The target was a NifB/NifX family molybdenum-iron cluster-binding protein from Psychrobacter.

Target sequence: MKIAITSQNKKHITAHAGKCRKFWLFDIVDNELVSKELIELPKEASIRASGQMPDELQGIDKFITSGMGDGMKRRLLSVNIDCEITEMVLVEDWLANHLN

Starting nanobody, numbered sequentially along the chain: QVQLVESGGGSVQAGGSLRLSCAASGVISSLDGMGWFRQAPGKQREFVAAIDLEGGGTYYADSVKGRFTITRDNAKNTMYLQMDSLKPEDTAVYYCNAYRVDRSNEVYDYWGQGTQVTVSS

The predicted pose of the binder on its target:
Amino acid sequence: MKIAITSQNKKHITAHAGKCRKFWLFDIVDNELVSKELIELPKEASIRASGQMPDELQGIDKFITSGMGDGMKRRLLSVNIDCEITEMVLVEDWLANHLN
Amino acid sequence: QVQLVESGGGSVQAGGSLRLSCAASGVISSLDGMGWFRQAPGKQREFVAAIDLEGGGTYYADSVKGRFTITRDNAKNTMYLQMDSLKPEDTAVYYCNAYRVDRSNEVYDYWGQGTQVTVSS
Repeated sequence: MKIAITSQNKKHITAHAGKCRKFWLFDIVDNELVSKELIELPKEASIRASGQMPDELQGIDKFITSGMGDGMKRRLLSVNIDCEITEMVLVEDWLANHLN
Repeated sequence: QVQLVESGGGSVQAGGSLRLSCAASGVISSLDGMGWFRQAPGKQREFVAAIDLEGGGTYYADSVKGRFTITRDNAKNTMYLQMDSLKPEDTAVYYCNAYRVDRSNEVYDYWGQGTQVTVSS
């Protein structure tokens, strides 16, 4: 399962306020973290700004953020991506709570 | 390789204000962010506030929003936490934090020694 988490400051789960360009991409198999990668999109290429899913986020199963608009939710649902809105917590704490 | 020195802690009565400072030195050019955590006796260290060193975005725990303000002086490599409308629940040791993410996508944290903040009712 591939999970993208919005993280503009690289440390916390941040909101997707239409301009978030930084994401942690996690690959999880059998409740184990297989890989992690920080994805940084070009400046004018946020998901909202581009109007299409960036290549770097193709094939994700789940999108996690501390906030997003309804337009973004509908876009993700239309391409069969599960969305979760959560509180702004440390990404590492979120992982620890969801990998056990 | 990164040294963080906090100052500005102390004792105040509820409703009072304090300003914490954190001076960063050493190999600081690769830092991605700085922030404040706090730990009360018998509790886990908790997030308070952070500032993204790229673009200056700020982030706050819900318990301090509207009362605390994080700022940074880039020229001095110093971060500040203005704490207003202090409550007894804010009593803790406050730790300065700095972090970077390396090319292998590992997050490295640096911590100060902590400064005590005591808010009496």

Every structure and every effect on binding described here was a computational prediction rather than a measurement.

## Round 1: positions 52 and 54

D52->Y/E54->N, both in the binder's CDR2, seemed to diminish predicted affinity sharply. D52 had rested against target N9, and E54 had formed a salt bridge with target K22, despite lying near the like-charged E40. The variant had no reliable pose, so its contacts could not be read. Added bulk at 52 or lost charge at 54 could have been responsible. The starting design remained the incumbent.

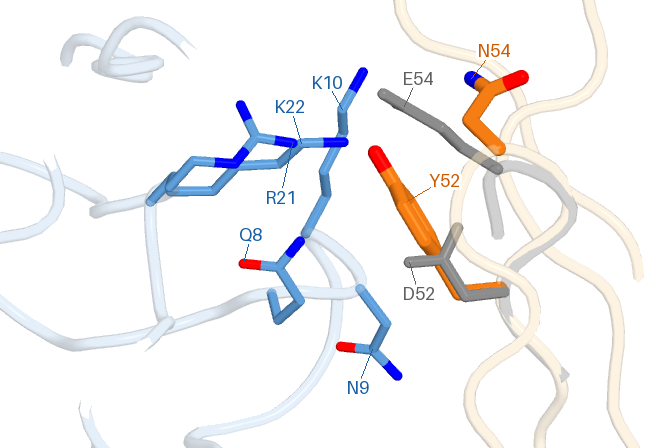
D52->Y/E54->N laid onto the earlier pose near target N9 and K22, with old side chains gray, new ones orange and target residues blue. Here and below, any dashes link polar atoms that lie close in one sampled model; the text follows the consensus of the predictions, so the two can differ.

## Round 2: positions 99 and 107

With Y99->F/V107->G introduced in CDR3, predicted affinity fell steeply. Y99 had hydrogen-bonded to the backbone of target N9 and leaned on K11, while V107 had touched target W24. Phenylalanine lacks tyrosine's hydroxyl and glycine has no side chain, so a polar anchor and a hydrophobic contact were probably lost together. No convincing complex emerged, and the pair was dropped.

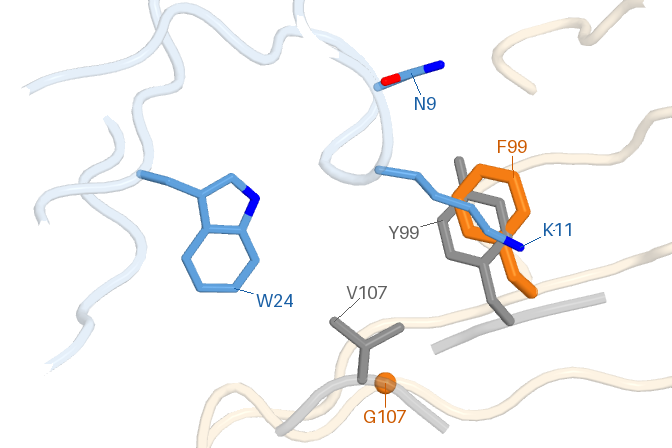
Y99->F/V107->G beside target N9, K11 and W24.

## Round 3: positions 59 and 106

Y59->S/E106->T brought a large drop in predicted affinity, and the incumbent stood. The CDR2 residue Y59 had lain against target N9, T14 and M88, and E106 in CDR3 had paired with target K36. Serine is too small to cover the same surface as a ring, which may explain why the binder could no longer be placed with confidence, although threonine also removed a charge.

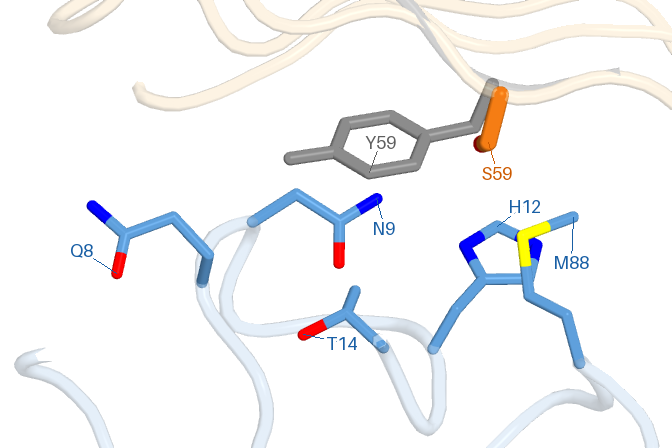
Y59->S laid onto the earlier pose near target N9, T14 and M88.

## Round 4: positions 52 and 59

D52->G/Y59->W seemed to leave predicted affinity intact. G52 gave up the contact with target N9, whereas W59 kept tyrosine's partners and also reached target Q8. A broad aromatic face appeared to suit this patch. The aspartate was either dispensable or compensated for by the larger ring. With no clear gain, neither mutation was kept.

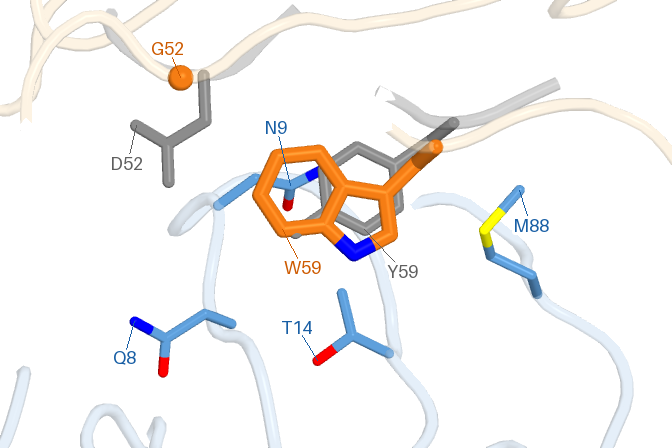
Y59->W/D52->G beside target Q8, N9, T14 and M88.

## Round 5: positions 99 and 106

With Y99->D/E106->D introduced, modelled affinity fell far below the incumbent's, and no dependable pose remained. Aspartate at 99 was probably too short to reproduce tyrosine's hydrogen bond to the target N9 backbone or its packing on K11. At 106 it preserved the charge facing target K36, but with less reach. Both mutations were discarded.

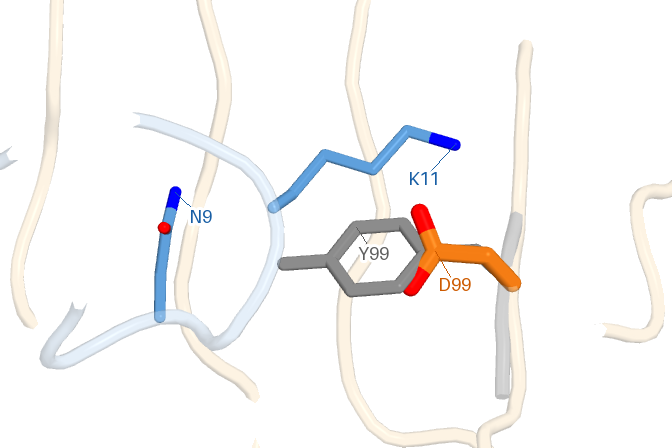
Y99->D laid onto the earlier pose near target N9 and K11.

## Round 6: positions 52 and 99

For D52->K/Y99->I, the affinity prediction was sharply down. Isoleucine offered neither a ring for target K11 nor a hydroxyl for the N9 backbone, and lysine put a long, positive side chain beside a lysine-rich target loop. Either could have accounted for the loss of a credible pose. The incumbent was unchanged.

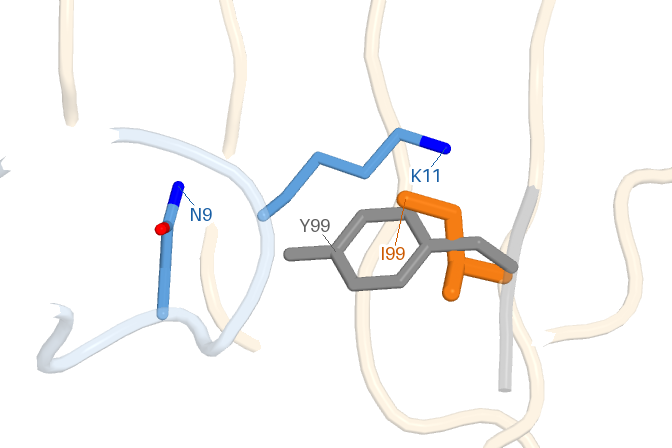
Y99->I laid onto the earlier pose near target N9 and K11.

## Round 7: positions 106 and 107

E106->V/V107->I seemed to enhance predicted affinity, and this variant became the incumbent. I107 kept the contact with target W24 and extended to E92. V106 gave up the salt bridge to target K36, and binder N105 lost its hydrogen bond to the target L38 backbone. Fuller packing by the slightly larger isoleucine plausibly outweighed those losses, though the mutations were not tested separately.

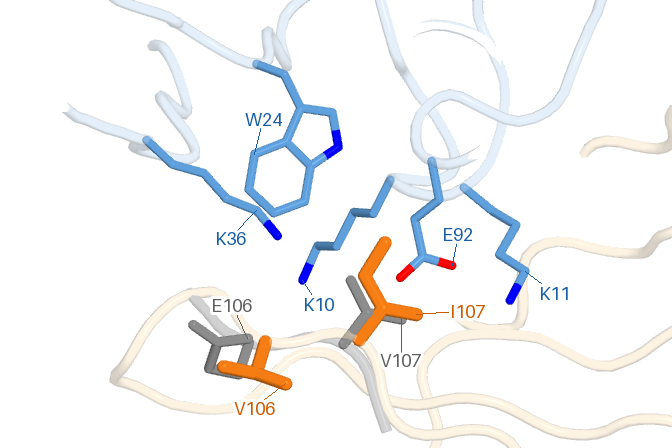
V107->I/E106->V beside target W24, K36 and E92.

## Round 8: positions 55 and 104

With G55->D/S104->G introduced, predicted affinity fell, and the pair was set aside. Neither position 55 in CDR2 nor 104 in CDR3 touched the target consistently, before or after. The contacts therefore did not explain the decline.

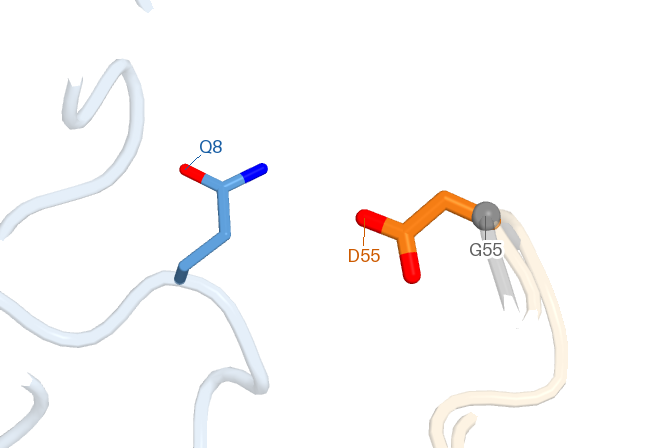
G55->D near target Q8.

## Round 9: positions 59 and 101

Y59->R/V101->A registered a steep decline in computed affinity and was rejected. Arginine replaced the ring lying on target N9, T14 and M88 with a flexible, charged chain. Alanine trimmed the CDR3 valine that had packed against target K10 and W24. The binder had no well-defined placement, perhaps because both patches were weakened at once.

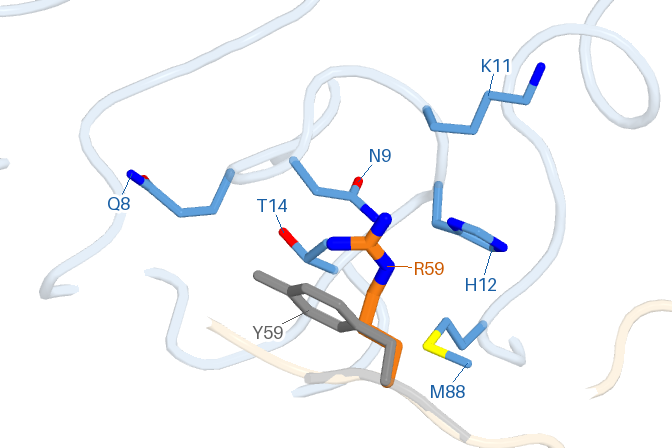
Y59->R laid onto the earlier pose near target N9, T14 and M88.

## Round 10: positions 59 and 107

Y59->R/I107->W seemed to diminish predicted affinity greatly, leaving no trustworthy pose and the incumbent in place. Tryptophan may have been too bulky for the space isoleucine had filled between target W24 and E92. However, arginine at 59 had also featured in the previous loss, so this round said little about tryptophan alone.

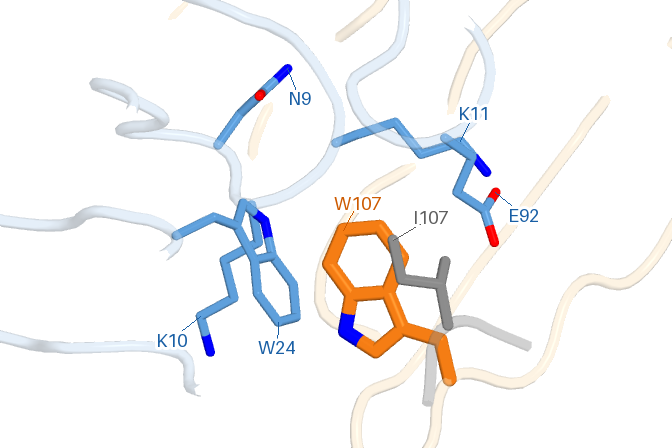
I107->W laid onto the earlier pose near target K11, W24 and E92.

## Round 11: positions 54 and 107

With E54->N/I107->R introduced, expected affinity fell heavily, and neither mutation was kept. Asparagine could not preserve the salt bridge to target K22. Arginine might in principle have paired with target E92, but it also replaced a compact hydrophobic contact on W24 and brought positive charge near K10 and K11. The pose was too uncertain to tell these effects apart.

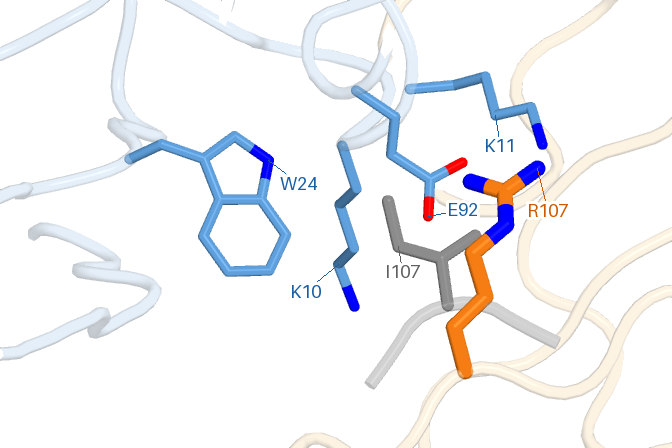
I107->R laid onto the earlier pose near target K10, K11, W24 and E92.

## Round 12: positions 59 and 107

The predicted affinity of Y59->Q/I107->V came out far below the incumbent's, with no settled pose, and the variant was dropped. Valine, which had touched target W24 but not E92, had supported a well-defined complex in the starting design. Suspicion therefore fell mainly on glutamine, which lacked an aromatic face for target N9, T14 and M88.

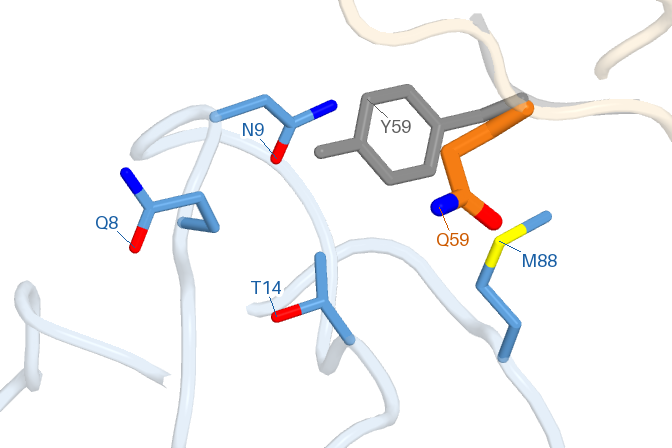
Y59->Q laid onto the earlier pose near target N9, T14 and M88.

## Round 13: positions 104 and 106

S104->G/V106->E seemed to enhance predicted affinity, giving a new incumbent that carried G104 and I107. The restored E106 again formed a salt bridge with target K36, while G104 stayed clear of the target. Binder N105 regained its hydrogen bond to the target L38 backbone but lost a backbone hydrogen bond to K36. The recovered charge pair was the simplest explanation, although glycine may have helped the loop adjust.

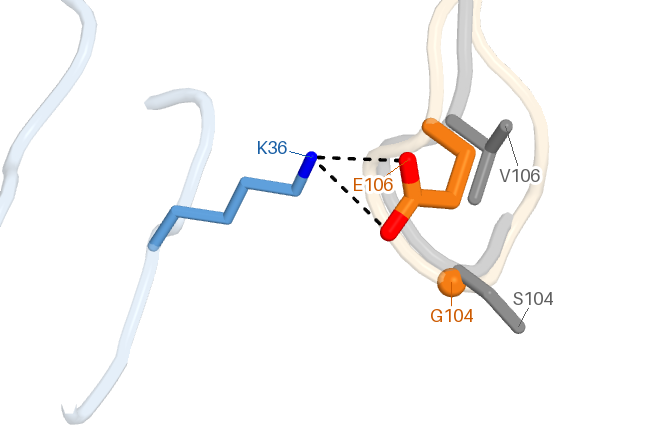
V106->E/S104->G beside target K36.

## Round 14: positions 99 and 107

With Y99->F/I107->G introduced, predicted affinity plunged and the pose became unreliable, as in round 2. I107 had by now been packing against target K11 as well as W24 and E92. Glycine presumably left that space empty, while phenylalanine lacked the hydroxyl to bond with the target N9 backbone. The incumbent stayed.

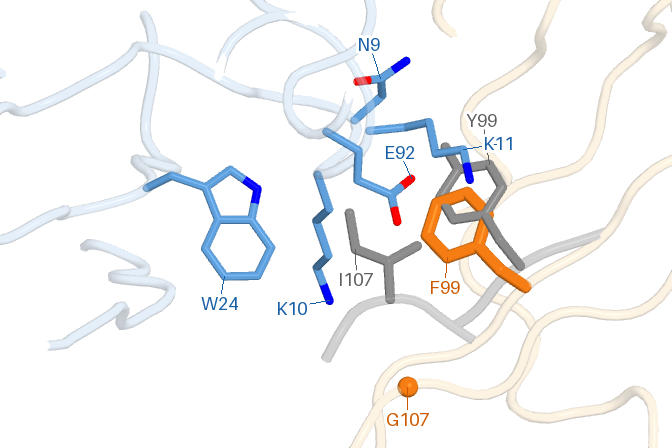
Y99->F/I107->G beside target N9, K11, W24 and E92.

## Round 15: positions 52 and 59

For D52->R/Y59->L, modelled affinity was far down, and the pair was discarded without a credible pose. Leucine is hydrophobic but may not have matched a flat ring across target N9, T14 and M88. Arginine, like tyrosine and lysine before it, was much larger than the aspartate beside target N9. Crowding at 52 would fit those results and the tolerance of glycine.

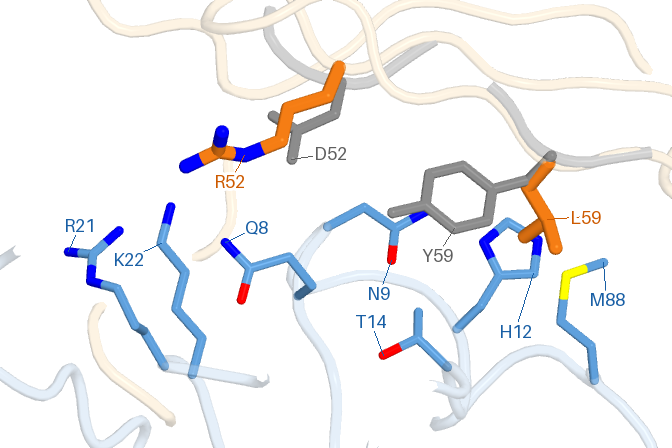
Y59->L/D52->R laid onto the earlier pose near target N9, T14, R21, K22 and M88.

## Round 16: positions 106 and 109

E106->L/D109->E seemed to diminish predicted affinity severely, and the incumbent held. Leucine removed the salt bridge to target K36, but round 7 had tolerated that loss. D109 in CDR3 had paired with target K11 while lying close to E92, so the longer glutamate may have misaligned the pairing or increased repulsion. Without a reliable pose, this remained conjecture.

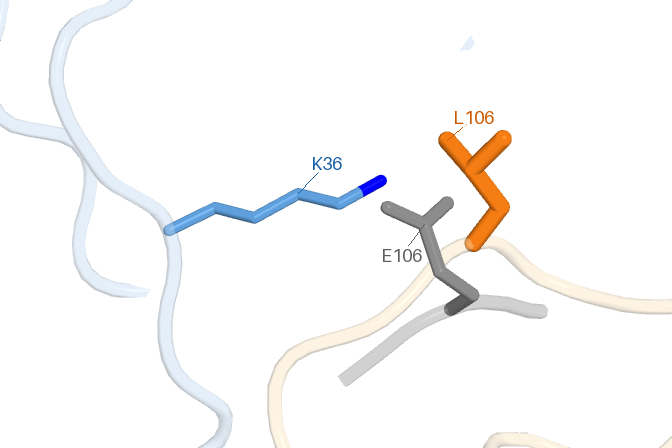
E106->L near target K36.

## Round 17: positions 55 and 105

With G55->D/N105->Y introduced, predicted affinity rose, and both mutations entered the incumbent. N105 had touched target W24 and E37 and hydrogen-bonded to the L38 backbone. Y105 gave up that bond but lay across target W24, K36, E37 and L38, with a backbone hydrogen bond to K36. Its ring plausibly covered this strand surface better. D55 gained a hydrogen bond to target Q8 that it had not made in round 8, so its value may have depended on context.

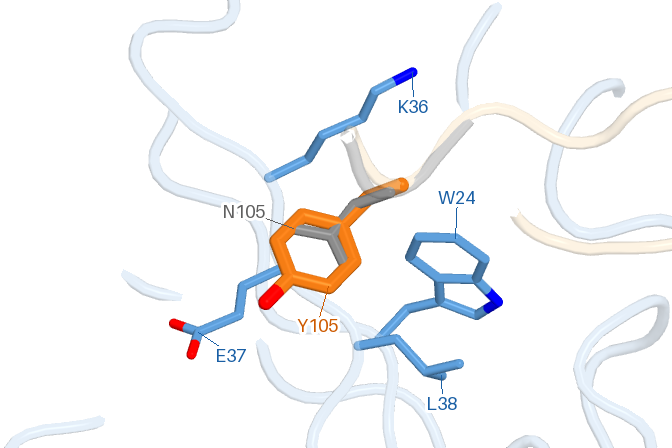
N105->Y beside target W24, K36, E37 and L38.

## Round 18: positions 105 and 109

Y105->M/D109->P produced a large fall in computed affinity and was not kept. Methionine removed the ring spread over target W24 and residues 36 to 38. Proline eliminated the salt bridge with target K11 and would have constrained the CDR3 backbone. No dependable complex was predicted, and either mutation could have been the cause.

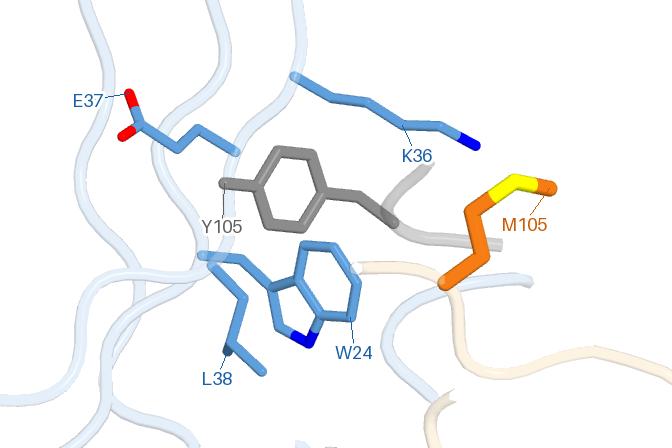
Y105->M laid onto the earlier pose near target W24, K36, E37 and L38.

## What the predictions favored

The best design came from round 17 and differed from the start by G55->D/S104->G/N105->Y/V107->I. Its interface was modelled with confidence, and its predicted affinity was far higher than the starting design's.

Final sequence: QVQLVESGGGSVQAGGSLRLSCAASGVISSLDGMGWFRQAPGKQREFVAAIDLEDGGTYYADSVKGRFTITRDNAKNTMYLQMDSLKPEDTAVYYCNAYRVDRGYEIYDYWGQGTQVTVSS

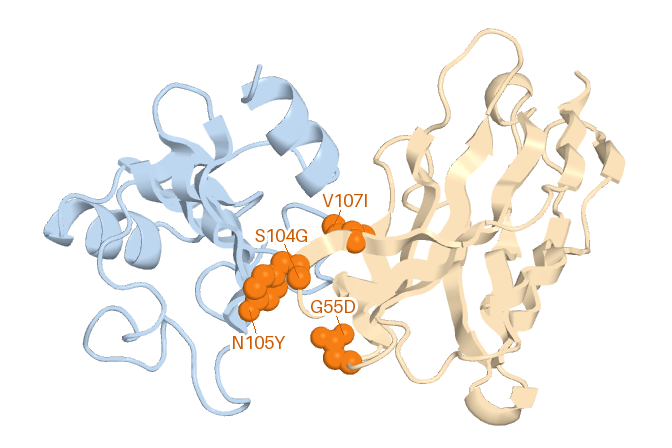
The final complex, with the target pale blue, the binder pale orange and side chains that differ from the start as orange spheres.

Mutations always came in pairs, so each preference was an inference. The predictions favored an aromatic residue, tyrosine or tryptophan, at binder position 59 against target N9, T14 and M88, and tyrosine at 99 to reach the N9 backbone and pack on K11. Around target W24, they favored valine at 101, tyrosine at 105 and isoleucine at 107. Framework residues F37 and F47, never varied, covered target L90, H12 and M88.

Acidic binder residues complemented the target's positive charges: D32 paired with K10, E54 with R21 and K22, E106 with K36, and D109 with K11. Of these, E106 proved replaceable, though its return accompanied a predicted gain. D55 added a hydrogen bond to target Q8.

The predictions argued against large side chains at binder position 52, non-aromatic ones at 59, and glycine, tryptophan or arginine at 107. They also discouraged replacing E54, Y99, V101 or D109. Overall, they favored aromatic and medium-sized hydrophobic side chains on the target's N9 loop and W24 patch, bordered by acids facing its lysines.